Side-chain substitutions in an antibody against a cytochrome c biogenesis protein

A tryptophan, the only one in the target sequence, sits on a strand of the binding site, which also takes in a run of glutamates, helices and loops. The target is a cytochrome c biogenesis protein from Bacillota, and the binder is an antibody Fv. Every structure and binding verdict here is computed, not measured.

Target sequence: MTIQYLKLEIFIPTTHFRILQKALQSVDAGHIGNYDSCLSYSPVKGTWRPLEGTTPYIGKKNEISEEEEYKVEVTIKKENLEKTMAAVKEIHPYEEPVINIIPLYAAGI

Starting binder: VH: QVQLQQWGAGLLKPSETLSLTCAVYGGSFRKANLSWIRQPPGKGLEWIGEIAAPRLTNYNPSLKSRVTMSVDTSKNQFSLKVSSVTAADTAVYFCARIRYGREPSAVWGKGTTVTVSS VL: QSVLTQPPSASGTPGQRVSISCSGSSSNIGFSSVWWYQQLPGTAPKLLIFNNNNRPSGVPDRFSGSKSGTSASLAISGLRSEDEADYYCAAHDDSSDSTVFGTGTKVTVL

Structure prediction before any mutation:
């Protein structure tokens, strides 16, 4: 039994949701059977604390920051992982975005 | 410290093409949104368009047929062209470098006054 | 062709609190975070608030923002003469894939 599909969980500011959708379409992410562009997304709050070596835009260095994000979930073929990650990172506004790569036992059952 | 310098022709005749250029100093285009915004005399801000990511450009739908943006990464510059100008295109034109990430920022150029003669 | 609606003017005396509303729709303010810009007379706009309620470095804490549903608000507490400016909200509009600005509010300090 080999892994054929992966689930990506991509956390992104709300301003970049449509930009992300277009990037995922360009690499055929979310292609399931006779449908393409299959995404699920949820509003979430993202938190972080800027540490040394950052230049926080607000005077909140060493304090927890929060902003509105979407958690975007998409199924991709395992063979497309490299090109999909490159496309997502190219448009993602964070220097170090949170992108979880989850192997799927099965997709579309 | 990021600074923007912009230039281009300030006086045009109807039907000509407006061409403006913006140079970014003290910062790269990496993870940056490169935008143009205009402000007609005595009026509010109107977003013209953006280069949101490499090879990904969005335009104001009401201007889309006449607007082209481009980038020259080797010179750290980006440009605006507006074709077929009329008196309604008279405005101050601003470029802006906007970052939406976890260190968001917005730095605007000083503006270029563009007048389209009647 | 979306636009965010702001009152054309607001005024107060020094030390008062002034609030500026910004009214949009589910495709802009209801979808994405709101940014606020201050434009002093004869100058380019300057970022005042990002992501609904965050202040950039160097912006005093008497400026605050909030968002509820499809509306946002900027508040200026302890009003000062240097706050006399035009104020614009901005948001991404998902339906047009565009940034939309508010109509602008001129704040006058009496």
């Amino acid at each position: 039994m080999t892994i054929q599909y992966l689930k990506l969980e991509i956390f992104i500011p709300t301003t970049h949701f449509r930009i992300l959708q277009k990037a995922l379409q360009s690499v055929d992410a979310g292609h399931i059977g006779n449908y393409d562009s299959c995404l699920s997304y949820s509003p979430v709050k993202g938190t972080w604390r800027p540490l040394e070596g950052t230049t926080p835009y607000i005077g909140k260095k060493n304090e927890i920051s929060e902003e509105e994000e979407y958690k975007v979930e998409v199924t991709i073929k395992k063979e497309n992982l490299e090109k999909t990650m490159a496309a997502v990172k190219e448009i993602h506004p964070y220097e170090e975005p949170v992108i979880n790569i989850i192997p799927l036992y099965a997709a579309g059952i | 410290q990021v600074q923007l310098q912009q230039w281009g022709a300030g006086l045009l005749k109807p039907s000509e093409t407006l061409s403006l250029t913006c140079a970014v100093y003290g910062g790269s285009f990496r993870k940056a949104n490169l935008s143009w915004i205009r402000q007609p005399p005595g009026k509010g801000l109107e977003w013209i368009g953006e280069i949101a990511a490499p090879r990904l450009t969005n335009y104001n739908p009401s201007l889309k047929s006449r607007v082209t943006m481009s980038v020259d990464t080797s010179k750290n510059q980006f440009s605006l062209k507006v074709s077929s100008v009329t008196a309604a295109d008279t405005a101050v034109y601003f470029c802006a470098r906007i970052r939406y990430g976890r260190e968001p920022s917005a730095v605007w150029g000083k503006g270029t006054t563009v007048t389209v003669s009647s | 062709q979306s636009v965010l609606t702001q009152p054309p003017s607001a005024s107060g005396t020094p030390g008062q609190r002034v609030s500026i509303s910004c009214s949009g729709s589910s495709s802009n303010i209801g979808f994405s975070s709101v940014w606020w810009y201050q434009q002093l007379p004869g100058t380019a706009p300057k970022l005042l608030i990002f992501n609904n309620n965050n202040r950039p470095s160097g912006v005093p804490d008497r400026f605050s923002g909030s968002k509820s549903g499809t509306s946002a608000s900027l508040a200026i507490s302890g009003l000062r003469s240097e706050d006399e400016a035009d104020y614009y909200c901005a948001a991404h509009d998902d339906s047009s894939d565009s940034t939309v600005f508010g109509t602008g509010t001129k704040v006058t300090v009496l």

Binder residues carry H: for the heavy chain or L: for the light chain, and target residues have no prefix. Numbering is sequential along each chain. Each variant is built on and compared with the parent, meaning the best design so far.

Carrying H:R30L, in CDR-H1, the antibody probably binds about as well as the parent. Arginine forms a salt bridge with E95, whereas the uncharged leucine only grazes it. That charge pair therefore looks dispensable, and the starting design remains the parent.

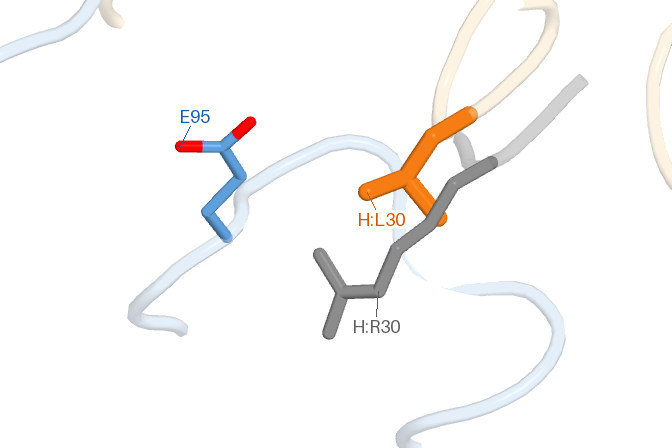
H:R30L beside E95, with the old side chain in gray, the new one in orange and the target in blue. Each close-up shows one of several predicted models, with close polar atoms joined by dashes; a bond that most other predictions lack is treated as absent in the text.

If L:N54Y is introduced in CDR-L2, the prediction is essentially no change in binding. Asparagine hardly reaches I58 and E66, while tyrosine rests against E66 and hydrogen-bonds to its backbone. Added contacts need not bring a benefit, and the substitution is left behind.

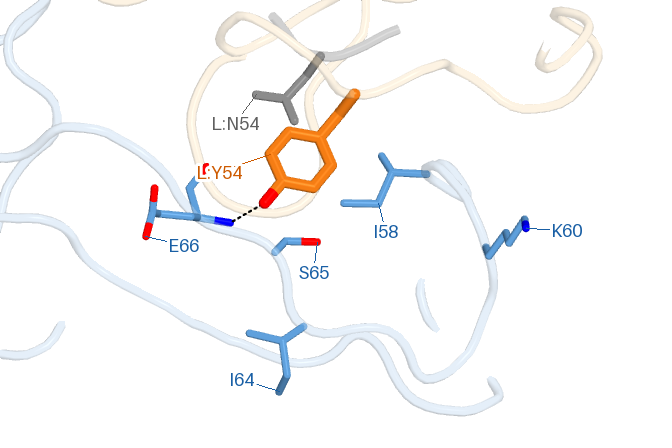
L:N54Y with target residues including I58, S65 and E66.

With L:F31M in CDR-L1, predicted affinity is maintained. Methionine lies against Y70 as phenylalanine does, and its backbone adds a hydrogen bond to T14. A flexible hydrophobic side chain seems able to stand in for the ring, but the parent stays as it is.

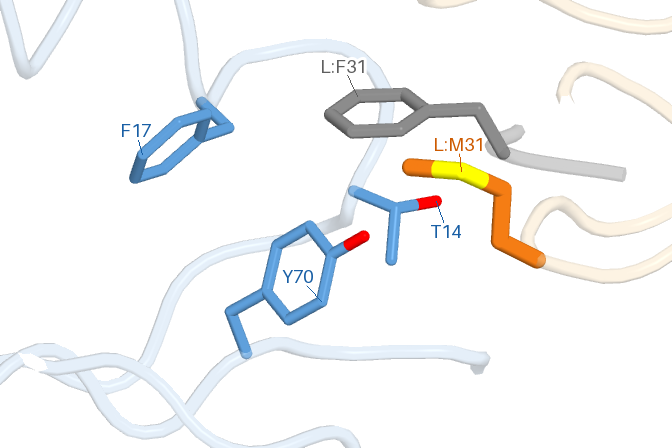
L:F31M with T14, F17 and Y70.

I'd call L:D97E, in CDR-L3, a predicted winner for binding by a wide margin. Aspartate already forms a salt bridge with K22. Glutamate keeps it and also leans on R18, while the bridge from H:R99 to E95 and the contact of H:Y100 with H16 disappear. The extra methylene plausibly lets the acid sit more comfortably against this basic helix face. Touching R18 is unlikely to be the whole story, since aspartate does that too in the neutral L:F31M variant. L:D97E is carried forward.

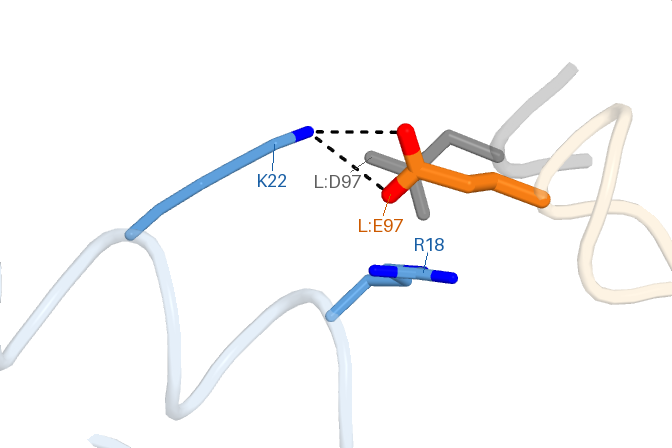
L:D97E with R18 and K22.

According to the prediction, H:P54K+H:R102L binds far worse than the parent. In CDR-H2, proline sits against E90, which lysine scarcely touches despite its opposite charge. In CDR-H3, leucine preserves arginine's packing and backbone hydrogen bond with W48 and adds contact with Y94. Losing proline's rigidity or arginine's charge could be responsible, but the pair does not separate these possibilities. Neither substitution is kept.

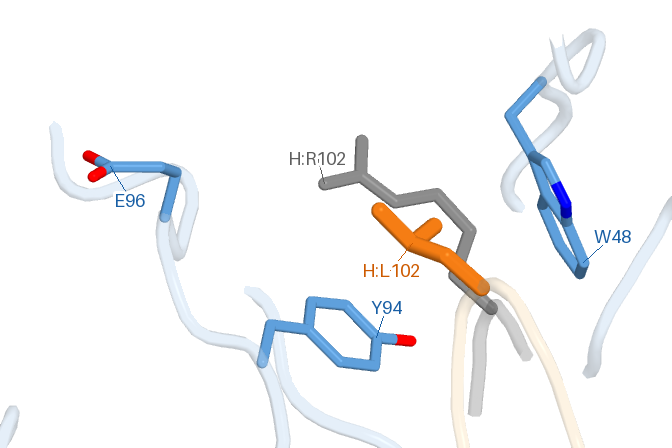
H:R102L with W48, Y94 and E96.

Applied to this binder, H:R30S+L:H92Y is predicted to be detrimental to binding. Serine gives up the E95 salt bridge, tyrosine in CDR-L3 meets T15 as histidine does, and elsewhere H:R55 loses its bridge to E90. Because H:R30L sheds the E95 bridge harmlessly in the starting design, suspicion leans toward the bulkier tyrosine, although serine is not cleared. The parent stands.

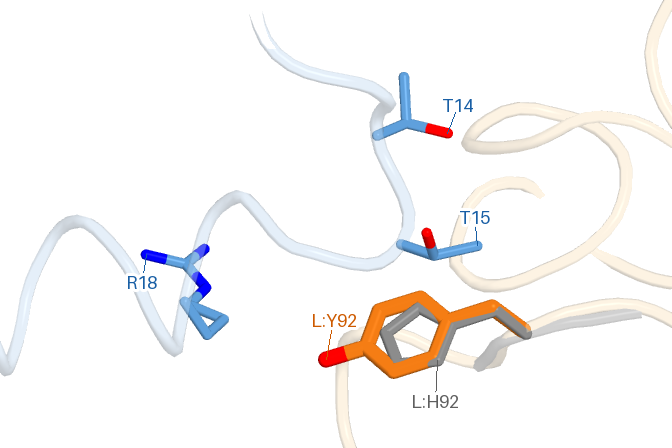
L:H92Y with T14, T15 and R18.

With H:R102M+H:S105R, both in CDR-H3, the antibody is probably a weaker binder than the parent. Methionine stays against W48 but loses the backbone hydrogen bond to it. The new arginine reaches Y57, where serine merely brushes I58. Both variants that replace H:R102 fare worse, hinting that arginine suits this acid-rich site, though each carries a second change. This pair is dropped.

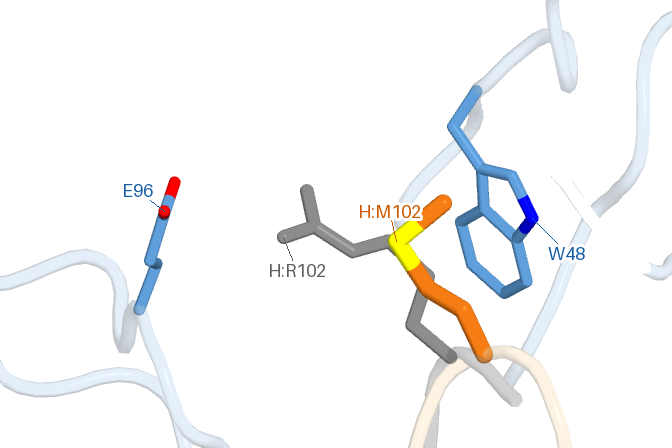
H:R102M with W48 and E96.

If L:P56K is made in CDR-L2, the computed verdict for binding is no real change. Lysine lies along I58, which proline only skims, and neighboring L:S57 gains a backbone hydrogen bond with the same residue. These contacts bring no evident advantage, so proline stays.

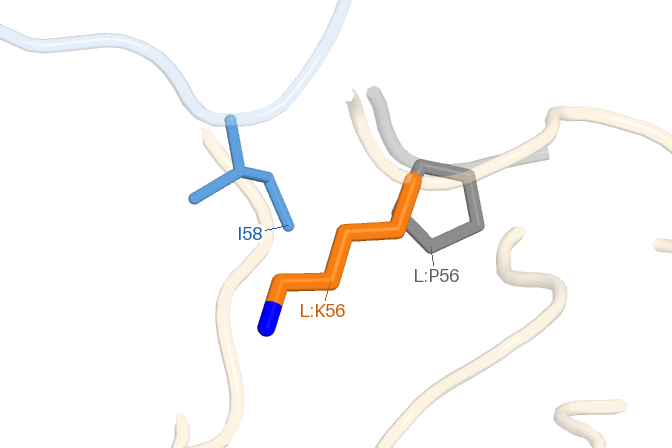
L:P56K beside I58.

For L:F31S+L:D94G, modelled affinity worsens. Serine trades phenylalanine's packing against T14 and Y70 for a backbone hydrogen bond to T14. Glycine, in CDR-L3, forfeits both the salt bridge and the packing that aspartate makes with R18. Stripping side-chain surface from both loops is a likely cause, though the cost cannot be divided between them. The parent is retained.

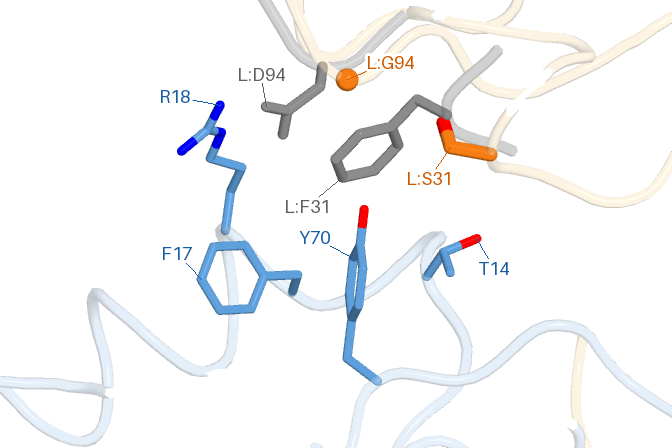
L:F31S+L:D94G with T14, F17, R18 and Y70.

I'd expect H:A52Y+L:D94N to be neutral for binding. In CDR-H2, alanine barely reaches H16 and I19, whereas tyrosine contacts both, along with I91, and hydrogen-bonds to the I91 backbone. Its neighbors H:A53 and H:P54, however, lose their hold on I91 and E90. Asparagine stays against R18, with a backbone hydrogen bond in place of the salt bridge. Gains and losses may cancel, and neither substitution is adopted.

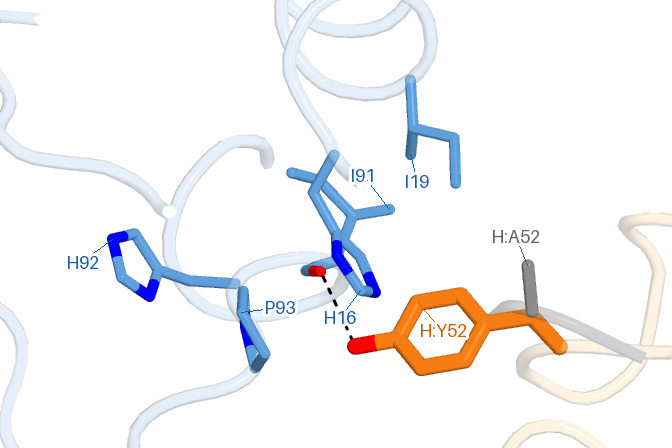
H:A52Y with target residues including H16, I19 and I91.

The prediction has H:K31V, in CDR-H1, binding much like the parent. Lysine hydrogen-bonds to the backbones of K89 and H92 and runs along the loop from H92 to E95. Valine keeps only the contacts with P93 and E95, and H:R30 loses its salt bridge. The lysine's hydrogen bonds apparently add little, perhaps because water satisfies those groups about as well. The parent is unchanged.

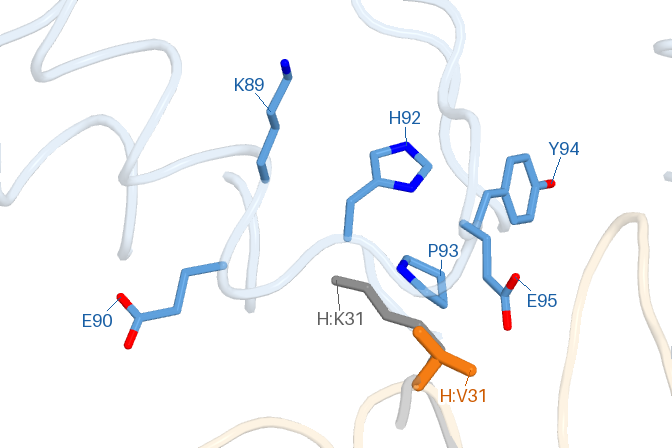
H:K31V with K89, E90 and the stretch from H92 to E95.

In this binder, H:L56Y+H:S105Y is predicted to benefit binding. Leucine in CDR-H2 contacts I19, while tyrosine spreads across I19, K22 and I91. The CDR-H3 tyrosine, like the serine before it, only grazes I58. Elsewhere, H:N33 gains a hydrogen bond to H16, and L:S57 a backbone bond with I58. A broad ring covering hydrophobic helix surface is the more visible explanation, but neither substitution is tested alone. Both enter the parent.

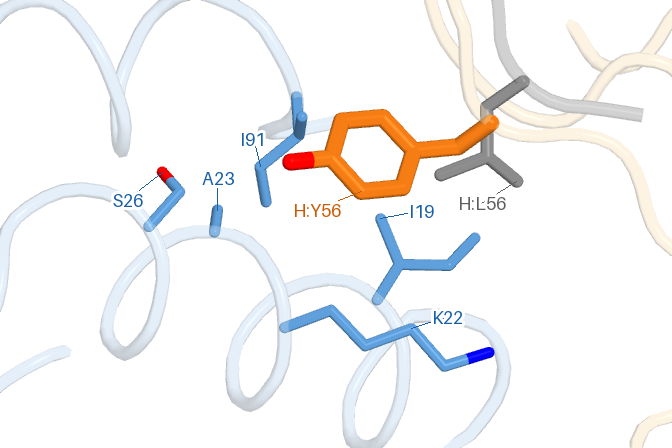
H:L56Y with I19, K22, A23, S26 and I91.

Bearing H:K31Y, the antibody is probably no different a binder from its new parent. Tyrosine keeps the packing against P93, Y94 and E95 but lacks lysine's hydrogen bonds to the K89 and H92 backbones. As with valine, some contact with this loop seems sufficient. Lysine remains.

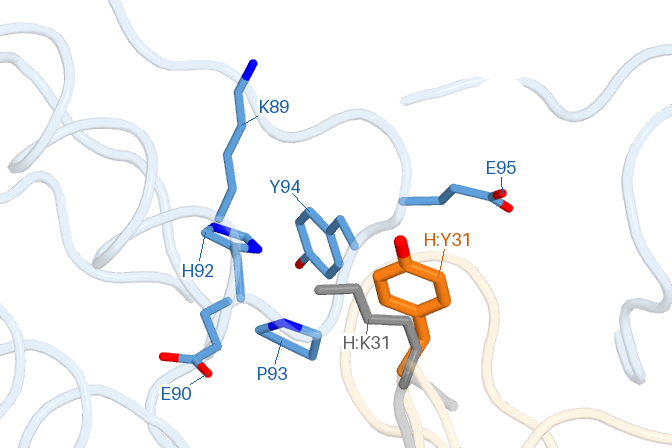
H:K31Y with target residues including K89, H92, P93, Y94 and E95.

If H:N33G is introduced in CDR-H1, the expected result is impaired binding. Asparagine hydrogen-bonds to H16, while glycine makes no lasting contact, and the bond from the H:A52 backbone to H16 also vanishes. This single substitution suggests that polar contacts around the histidine matter, although glycine may also loosen the loop. Asparagine is kept.

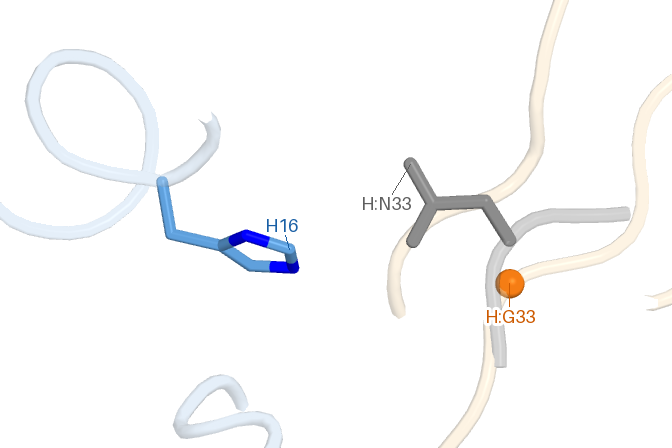
H:N33G beside H16.

With L:N54H+L:T99R, predicted affinity improves. Neither original residue has a persistent contact in the parent. Histidine settles against S65 and E66 and hydrogen-bonds to the E66 backbone, while arginine in CDR-L3 just brushes T15. In addition, H:E103 and L:F50 gain contact with Y57, and L:L47 with I58. It is tempting to credit histidine, but tyrosine makes similar E66 contacts in the starting design without benefit, so the contacts leave the cause unsettled. Both substitutions are carried forward.

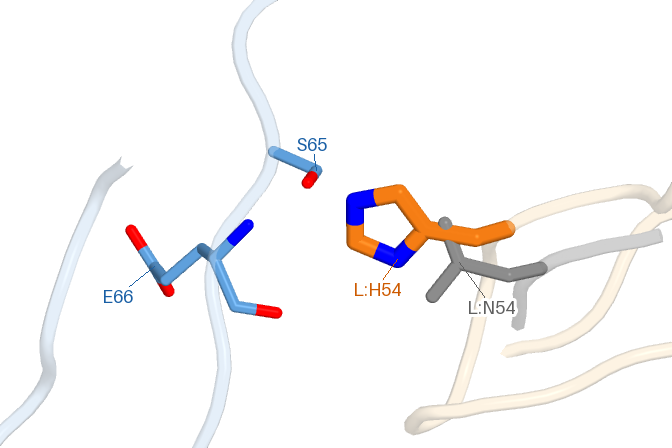
L:N54H with S65 and E66.

The best design overall is thus H:L56Y+H:S105Y+L:N54H+L:D97E+L:T99R. It is predicted to bind far better than the start, and its interface is modelled with confidence.

Final binder: VH: QVQLQQWGAGLLKPSETLSLTCAVYGGSFRKANLSWIRQPPGKGLEWIGEIAAPRYTNYNPSLKSRVTMSVDTSKNQFSLKVSSVTAADTAVYFCARIRYGREPYAVWGKGTTVTVSS VL: QSVLTQPPSASGTPGQRVSISCSGSSSNIGFSSVWWYQQLPGTAPKLLIFNNNHRPSGVPDRFSGSKSGTSASLAISGLRSEDEADYYCAAHDDSSESRVFGTGTKVTVL

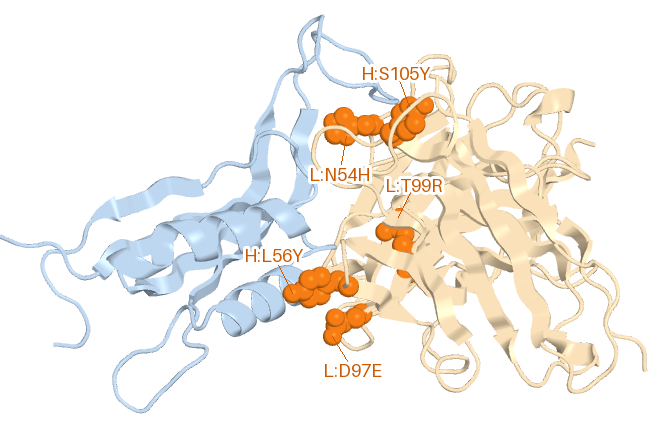
The final complex, with the target pale blue, the binder pale orange and side chains that differ from the start as orange spheres.

Against this target, the predictions favor acidic side chains facing R18 and K22. Glutamate at L:97 is the clearest single gain, and L:D94 pairs with R18, although asparagine is tolerated there alongside H:A52Y. They also favor a hydrogen-bonding partner for H16 at H:33. Evidence from paired substitutions supports tyrosine at H:56, covering I19, K22, A23 and I91, together with tyrosine at H:105, which meets P56 and Y57 in the final model. It likewise supports histidine at L:54, against S65 and E66, together with arginine at L:99.

H:30 and H:31 appear permissive, and L:31 accepts either phenylalanine or methionine against Y70. It is prudent to keep H:P54 against E90, H:R102 against W48 and E69, and L:H92 against T15, remembering that each is only ever replaced as part of a pair. The predictions disfavor cutting contacting side chains back to almost nothing, whether with glycine at H:33 or with serine at L:31 plus glycine at L:94.